Client: The target is an MmcQ/YjbR family DNA-binding protein from Rhodobacterales.

Target sequence: MTEDQIIAFCDALPGAVRDHPFGPETDVWKVGDKIFALMAVGSAHVSLKCADPDYAEMLISVGRAGKAPYLPRGGWIYVDATALDDDEMTHRLQESYDTVRSHLPKRVQAELG

Starting minibinder: DEVIEFFKKMIERVTRAIKSRNVPEMMAVARDALILIYFNVPDKYIRDVKRLYGDLYTIPMGREERIRRLRKLFRKMKKILEKALKEMEQ

Predicted complex (target, then binder):
């Protein structure tokens, strides 16, 4: 999955907002003011949240993902989108969004549709 | 504990950066410190550091002004990091 495809996918998710809280060289996507994806501009490497922190740790231990830089808690992984097929990468992006969305207040979730 | 180690190493980087005059290196430390703070400190305690960091990108300034603002930012970040570390070690 290319950088442009990742941007298009994340931008299209319900209620997703792209922002640059860490400077112009890092794209950040939020839902309900919570981050669900970070990508350095010019890379296809994305920091994403797994629904299950144990699964995230397993992916890291087998070398399928890295530890997300400076996100030491809560199931964050660092993924090379060019090393995954598009279906797996799409699943990772969708899962991160769904996981972060699920932790929002129920009223906020209802407004996202 | 990996979280404690990240905080200790970041406090060291920020402390060295206060004395630095290498703007690209200082900006990299500020970015990395803000990411760590953003994900680990409640938002209500970090509004000032977010604003000071944003100003570095939105306000035109010369090199000496940028270094002065970076040092102010680092002093605030260091306090936040040290407070959070103390709470984690209790």
């Amino acid at each position: 999955m290319t950088e442009d495809q990742i941007i298009a996918f994340c931008d299209a998710l319900p209620g997703a907002v792209r922002d640059h809280p860490f400077g112009p060289e890092t794209d950040v996507w939020k839902v309900g003011d919570k981050i669900f994806a970070l990508m350095a501009v010019g890379s296809a490497h994305v920091s994403l949240k797994c629904a299950d922190p144990d699964y995230a740790e397993m992916l890291i231990s087998v070398g399928r993902a890295g530890k997300a830089p400076y996100l030491p808690r809560g199931g964050w992984i660092y993924v090379d989108a060019t090393a995954l097929d598009d279906d797996e990468m799409t699943h990772r992006l969708q899962e991160s969004y769904d996981t972060v969305r699920s932790h929002l207040p129920k009223r906020v979730q209802a407004e996202l549709g | 504990d990996e979280v404690i180690e990240f905080f200790k190493k970041m406090i060291e980087r920020v402390t060295r950066a206060i004395k630095s005059r290498n703007v690209p290196e200082m900006m990299a430390v500020a970015r990395d410190a803000l990411i760590l703070i953003y994900f680990n400190v409640p938002d209500k305690y970090i509004r000032d550091v977010k604003r000071l960091y944003g100003d570095l990108y939105t306000i035109p300034m010369g090199r000496e002004e940028r270094i002065r603002r970076l040092r102010k930012l680092f002093r605030k970040m260091k306090k936040i990091l040290e407070k959070a570390l103390k709470e984690m070690e209790q």

All structures and outcomes here are computed predictions, with no experiment behind them.

What does V3A do in the binder's first helix, where Val3 rests against the target's Pro72 and Arg73?

Consultant: It is predicted to be neutral, so the starting design remains the reference, the best so far. Ala3 keeps Arg73 but loses Pro72, suggesting that this proline contact adds little.

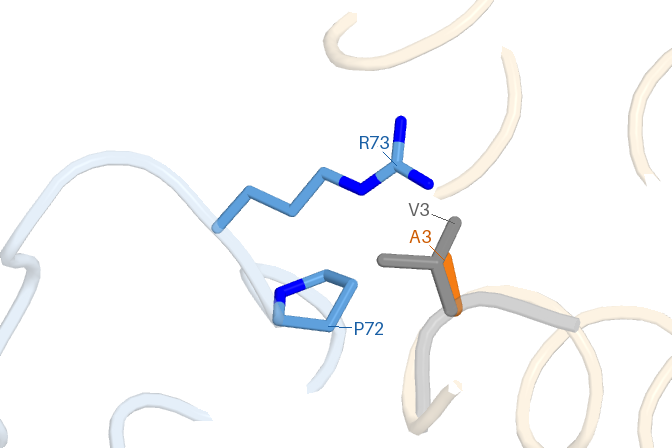
V3A beside target Pro72 and Arg73, with the old side chain gray, the new one orange and target residues blue. These views use one predicted model apiece and draw its polar contacts as dashes; the discussion ignores those that don't recur across predictions.

Client: Tyr53, in the binder's third helix, lies against target Phe22 and hydrogen-bonds to its backbone. What about Y53L?

Consultant: The variant ranks about level and is not kept. Leu53 still touches Phe22 without the hydrogen bond. That bond may be dispensable, or offset by a new one from binder Asn40 to the backbone of target Tyr70.

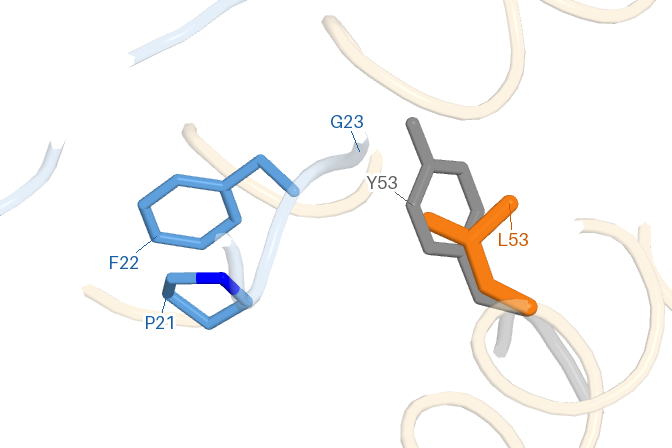
Y53L with target Pro21, Phe22 and Gly23.

Client: And N40Y, in the second helix? Binder Asn40 only grazes target Tyr70, Pro72 and Arg73.

Consultant: It ranks lower. Tyr40 reaches Pro72, but Tyr70 loses its packing with binder Met10 and its hydrogen bonds to binder Arg13 and Asp32. The bulky ring probably shifts the interface.

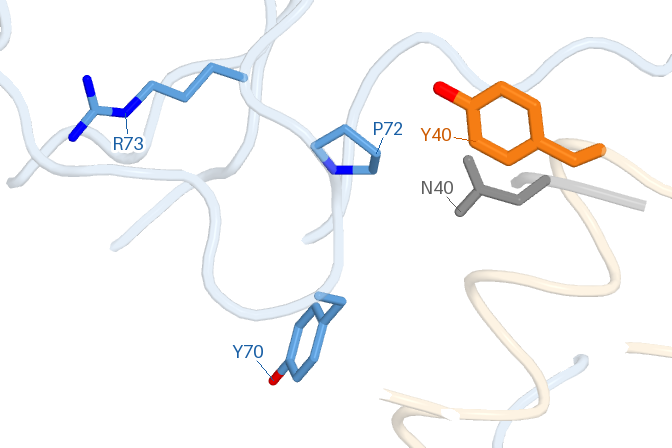
N40Y near target Tyr70, Pro72 and Arg73.

Client: Binder Phe39 nestles among target Phe22, Ile35, Leu38, Leu71 and Trp76. How does F39V fare?

Consultant: Predicted binding is weaker. The variant cannot be placed reliably, so its contacts are unknown, but valine is probably too small for this hydrophobic pocket.

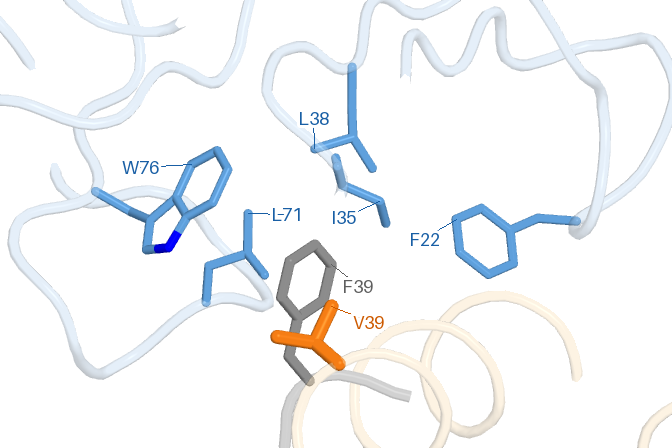
F39V amid target Phe22, Ile35, Leu38, Leu71 and Trp76.

Client: What about F6Q? Phe6, in the binder's first helix, leans on target Tyr70 and Pro72.

Consultant: This variant ranks higher and becomes the reference. Gln6 only brushes those residues, while binder Glu2 gains contact with Pro72. Removing the ring may let the helix settle more comfortably.

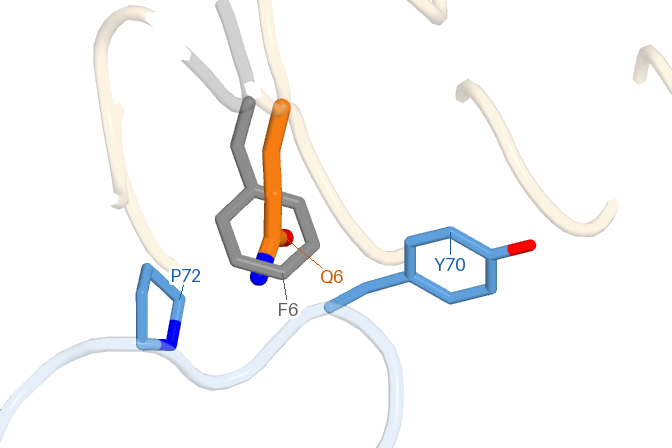
F6Q beside target Tyr70 and Pro72.

Client: Binder Tyr57, in the third helix, covers Gly23 and Pro24 in a target loop. What does Y57F do?

Consultant: It is predicted to be harmless, and the reference stands. Phe57 makes the same contacts, so the hydroxyl seems unimportant.

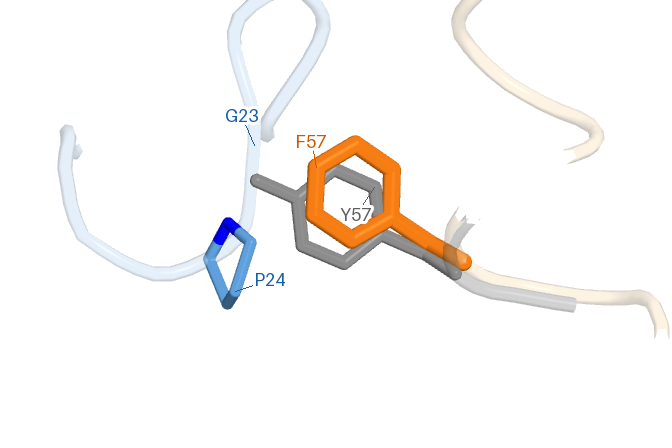
Y57F beside target Gly23 and Pro24.

Client: How about Y53M, replacing the binder tyrosine that touches target Phe22 and bonds to its backbone?

Consultant: Predicted binding is stronger, and Y53M joins F6Q in the reference. Met53 touches Phe22 without the hydrogen bond, while binder Phe39 loses contact with Phe22. Leucine does the same with no benefit, so these contacts don't explain the gain; methionine's flexibility might.

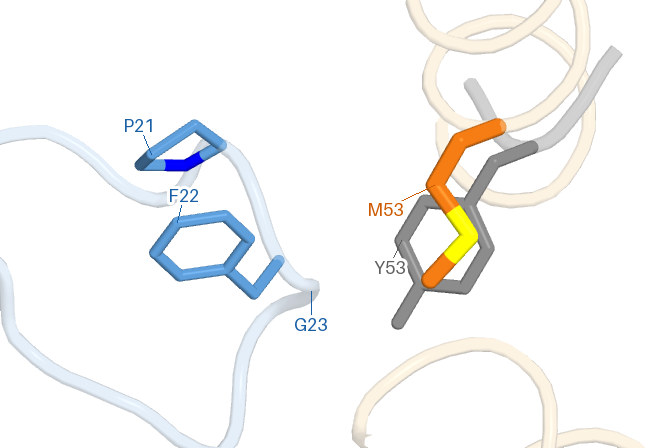
Y53M with target Pro21, Phe22 and Gly23.

Client: Asp32, in the binder's second helix, sits against target Tyr70 and hydrogen-bonds to it. And D32N?

Consultant: The change is predicted to be harmful. Asn32 keeps both interactions, though binder Met53 loses target Phe22. A neutral amide may accept the tyrosine's hydrogen bond less well than a carboxylate does.

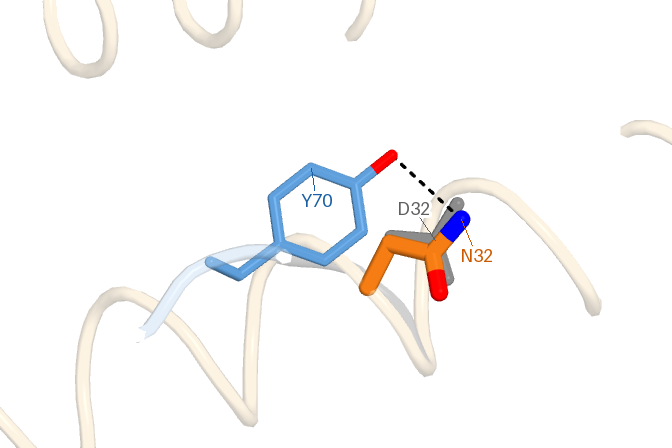
D32N beside target Tyr70.

Client: Binder Leu36 also presses on target Tyr70. What happens with L36V?

Consultant: It ranks far lower. Val36 still touches Tyr70, so the contacts alone don't account for the drop. Shorter and beta-branched, valine may fit the ring less snugly and suit the helix less well.

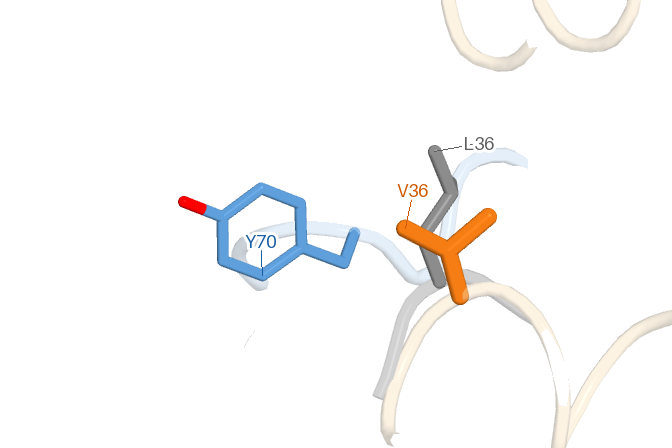
L36V beside target Tyr70.

Client: F39Y adds a hydroxyl to the binder ring lying among target Ile35, Leu38, Leu71 and Trp76. What follows?

Consultant: Predicted binding is much weaker, and no trustworthy arrangement of the complex emerges. The pocket probably lacks either room or a hydrogen-bond partner for a buried hydroxyl.

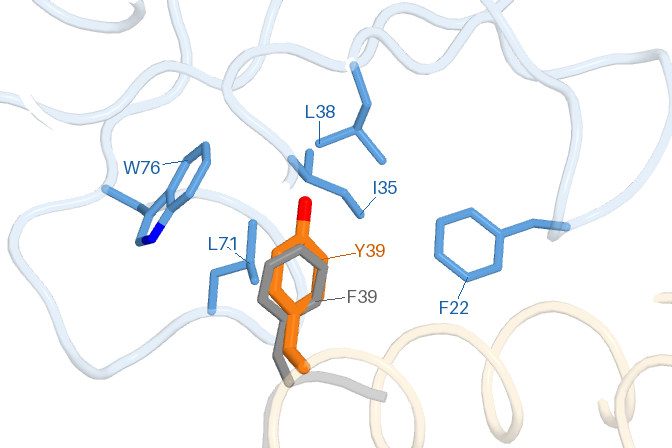
F39Y amid target Phe22, Ile35, Leu38, Leu71 and Trp76.

Client: Its binder neighbor, Tyr38, contacts the target's Phe22 and Ile35. How does Y38V compare?

Consultant: It ranks below the reference. Val38 retains Phe22 but no longer reaches target Ile35, suggesting that a large side chain is needed to span loop and strand.

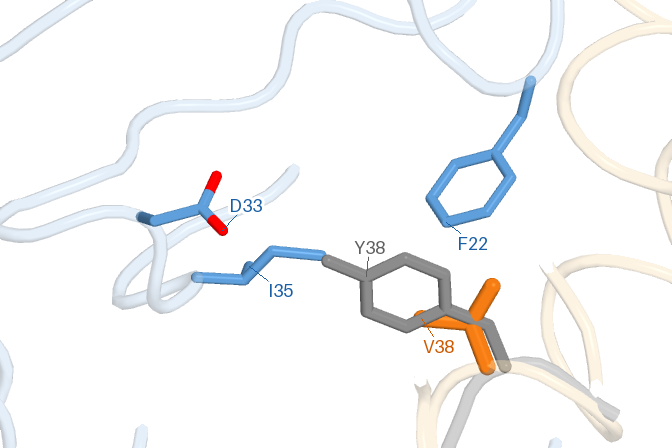
Y38V with target Phe22, Asp33 and Ile35.

Client: And M10E? Met10 meets target Tyr70 from the binder's first helix.

Consultant: That is predicted to be strongly deleterious. Glu10 still meets Tyr70, but binder Gln6 and Met53 lose touch with target Pro72 and Phe22, respectively. Burying a charge against the ring is probably costly.

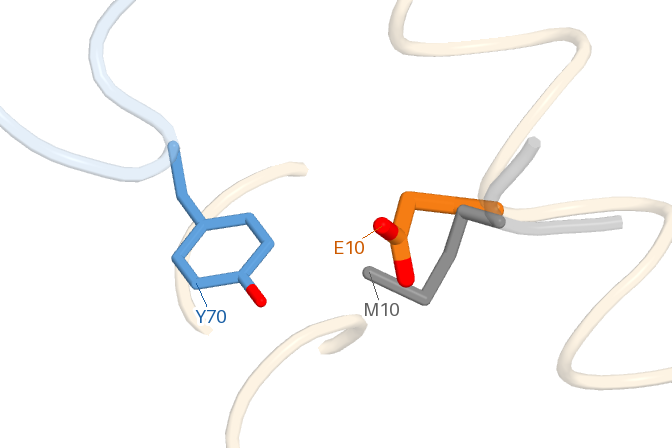
M10E beside target Tyr70.

Client: What does L36D do, at the binder leucine resting on target Tyr70?

Consultant: The variant ranks far lower. Asp36 stays against Tyr70, but binder Phe39 loses target Trp76, among other shifts. Like valine, aspartate is shorter than leucine and less suited to a helix, and its charge likely adds a penalty.

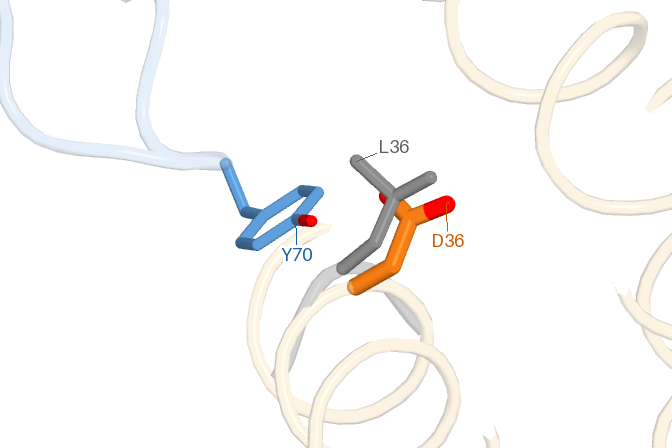
L36D beside target Tyr70.

Client: What about Y57K, replacing the binder ring over target Gly23 and Pro24?

Consultant: It is predicted to be beneficial and enters the reference. Lys57 trades that packing for a salt bridge to target Asp19. Binder Lys50 also pairs with target Asp33, binder Asn40 bonds to the backbone of target Tyr70, and binder Met53 moves from target Phe22 to Pro21. Better charge pairing is a plausible reason for the gain.

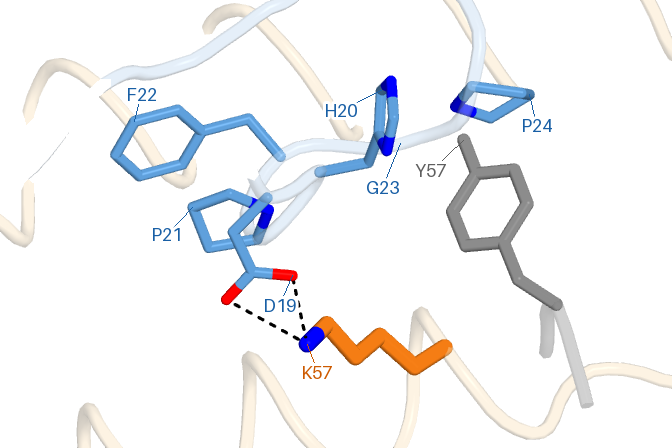
Y57K along the target stretch from Asp19 to Pro24.

Client: With binder Met53 now against target Pro21, how does M53F fare?

Consultant: Predicted binding weakens. Phe53 touches both Pro21 and Phe22 on the target, but the salt bridge from binder Lys50 to target Asp33 disappears. A rigid ring may adapt to this spot less easily than methionine.

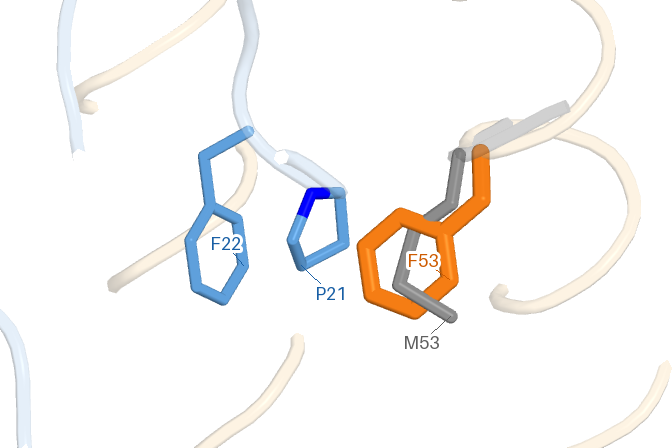
M53F beside target Pro21 and Phe22.

Client: Leu34, in the binder's second helix, lies against target Phe22. And L34Q?

Consultant: It is predicted to be very harmful. Gln34 still touches Phe22, but the binder loses Asn40's hydrogen bond, Lys50's salt bridge and Met53's contact with target Pro21. A polar amide probably suits the ring poorly and unsettles the wider fit.

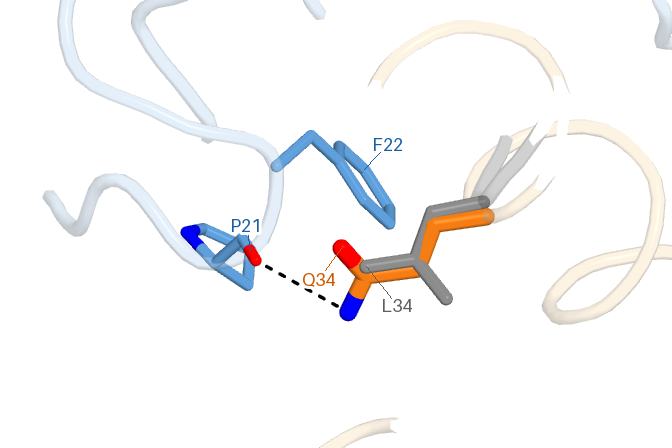
L34Q beside target Pro21 and Phe22.

Client: Which design is best overall?

Consultant: The one carrying F6Q, Y53M and Y57K. It ranks far above the start, and its interface is predicted with confidence.

Its sequence: DEVIEQFKKMIERVTRAIKSRNVPEMMAVARDALILIYFNVPDKYIRDVKRLMGDLKTIPMGREERIRRLRKLFRKMKKILEKALKEMEQ

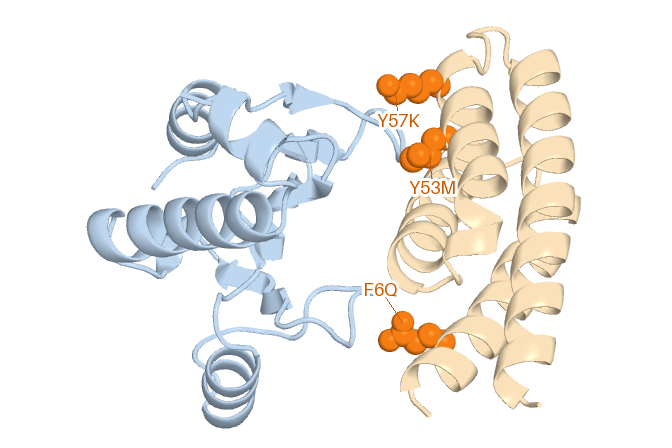
The final complex, with the target pale blue, the binder pale orange and the side chains changed by F6Q, Y53M and Y57K as orange spheres.

Client: What does this target want from a binder?

Consultant: The predictions favor a hydrophobic second helix at the center of the interface. Binder Phe39 fills the pocket formed by target Ile35, Leu38, Leu71 and Trp76, while binder Leu34 and the large Tyr38 cover target Phe22. Target Tyr70 is best served by the binder's nonpolar Met10 and Leu36 and a hydrogen bond from Asp32. Binder Arg13 and Ile35 also contact it, though no variant tests them.

Around that center, the predictions favor glutamine over phenylalanine at binder position 6, flexible methionine at 53, and lysine at 57 to meet target Asp19. They disfavor valine at 36, 38 or 39, polar or charged replacements at 10, 34, 36 or 39, an amide at 32, and a bulky ring at 40.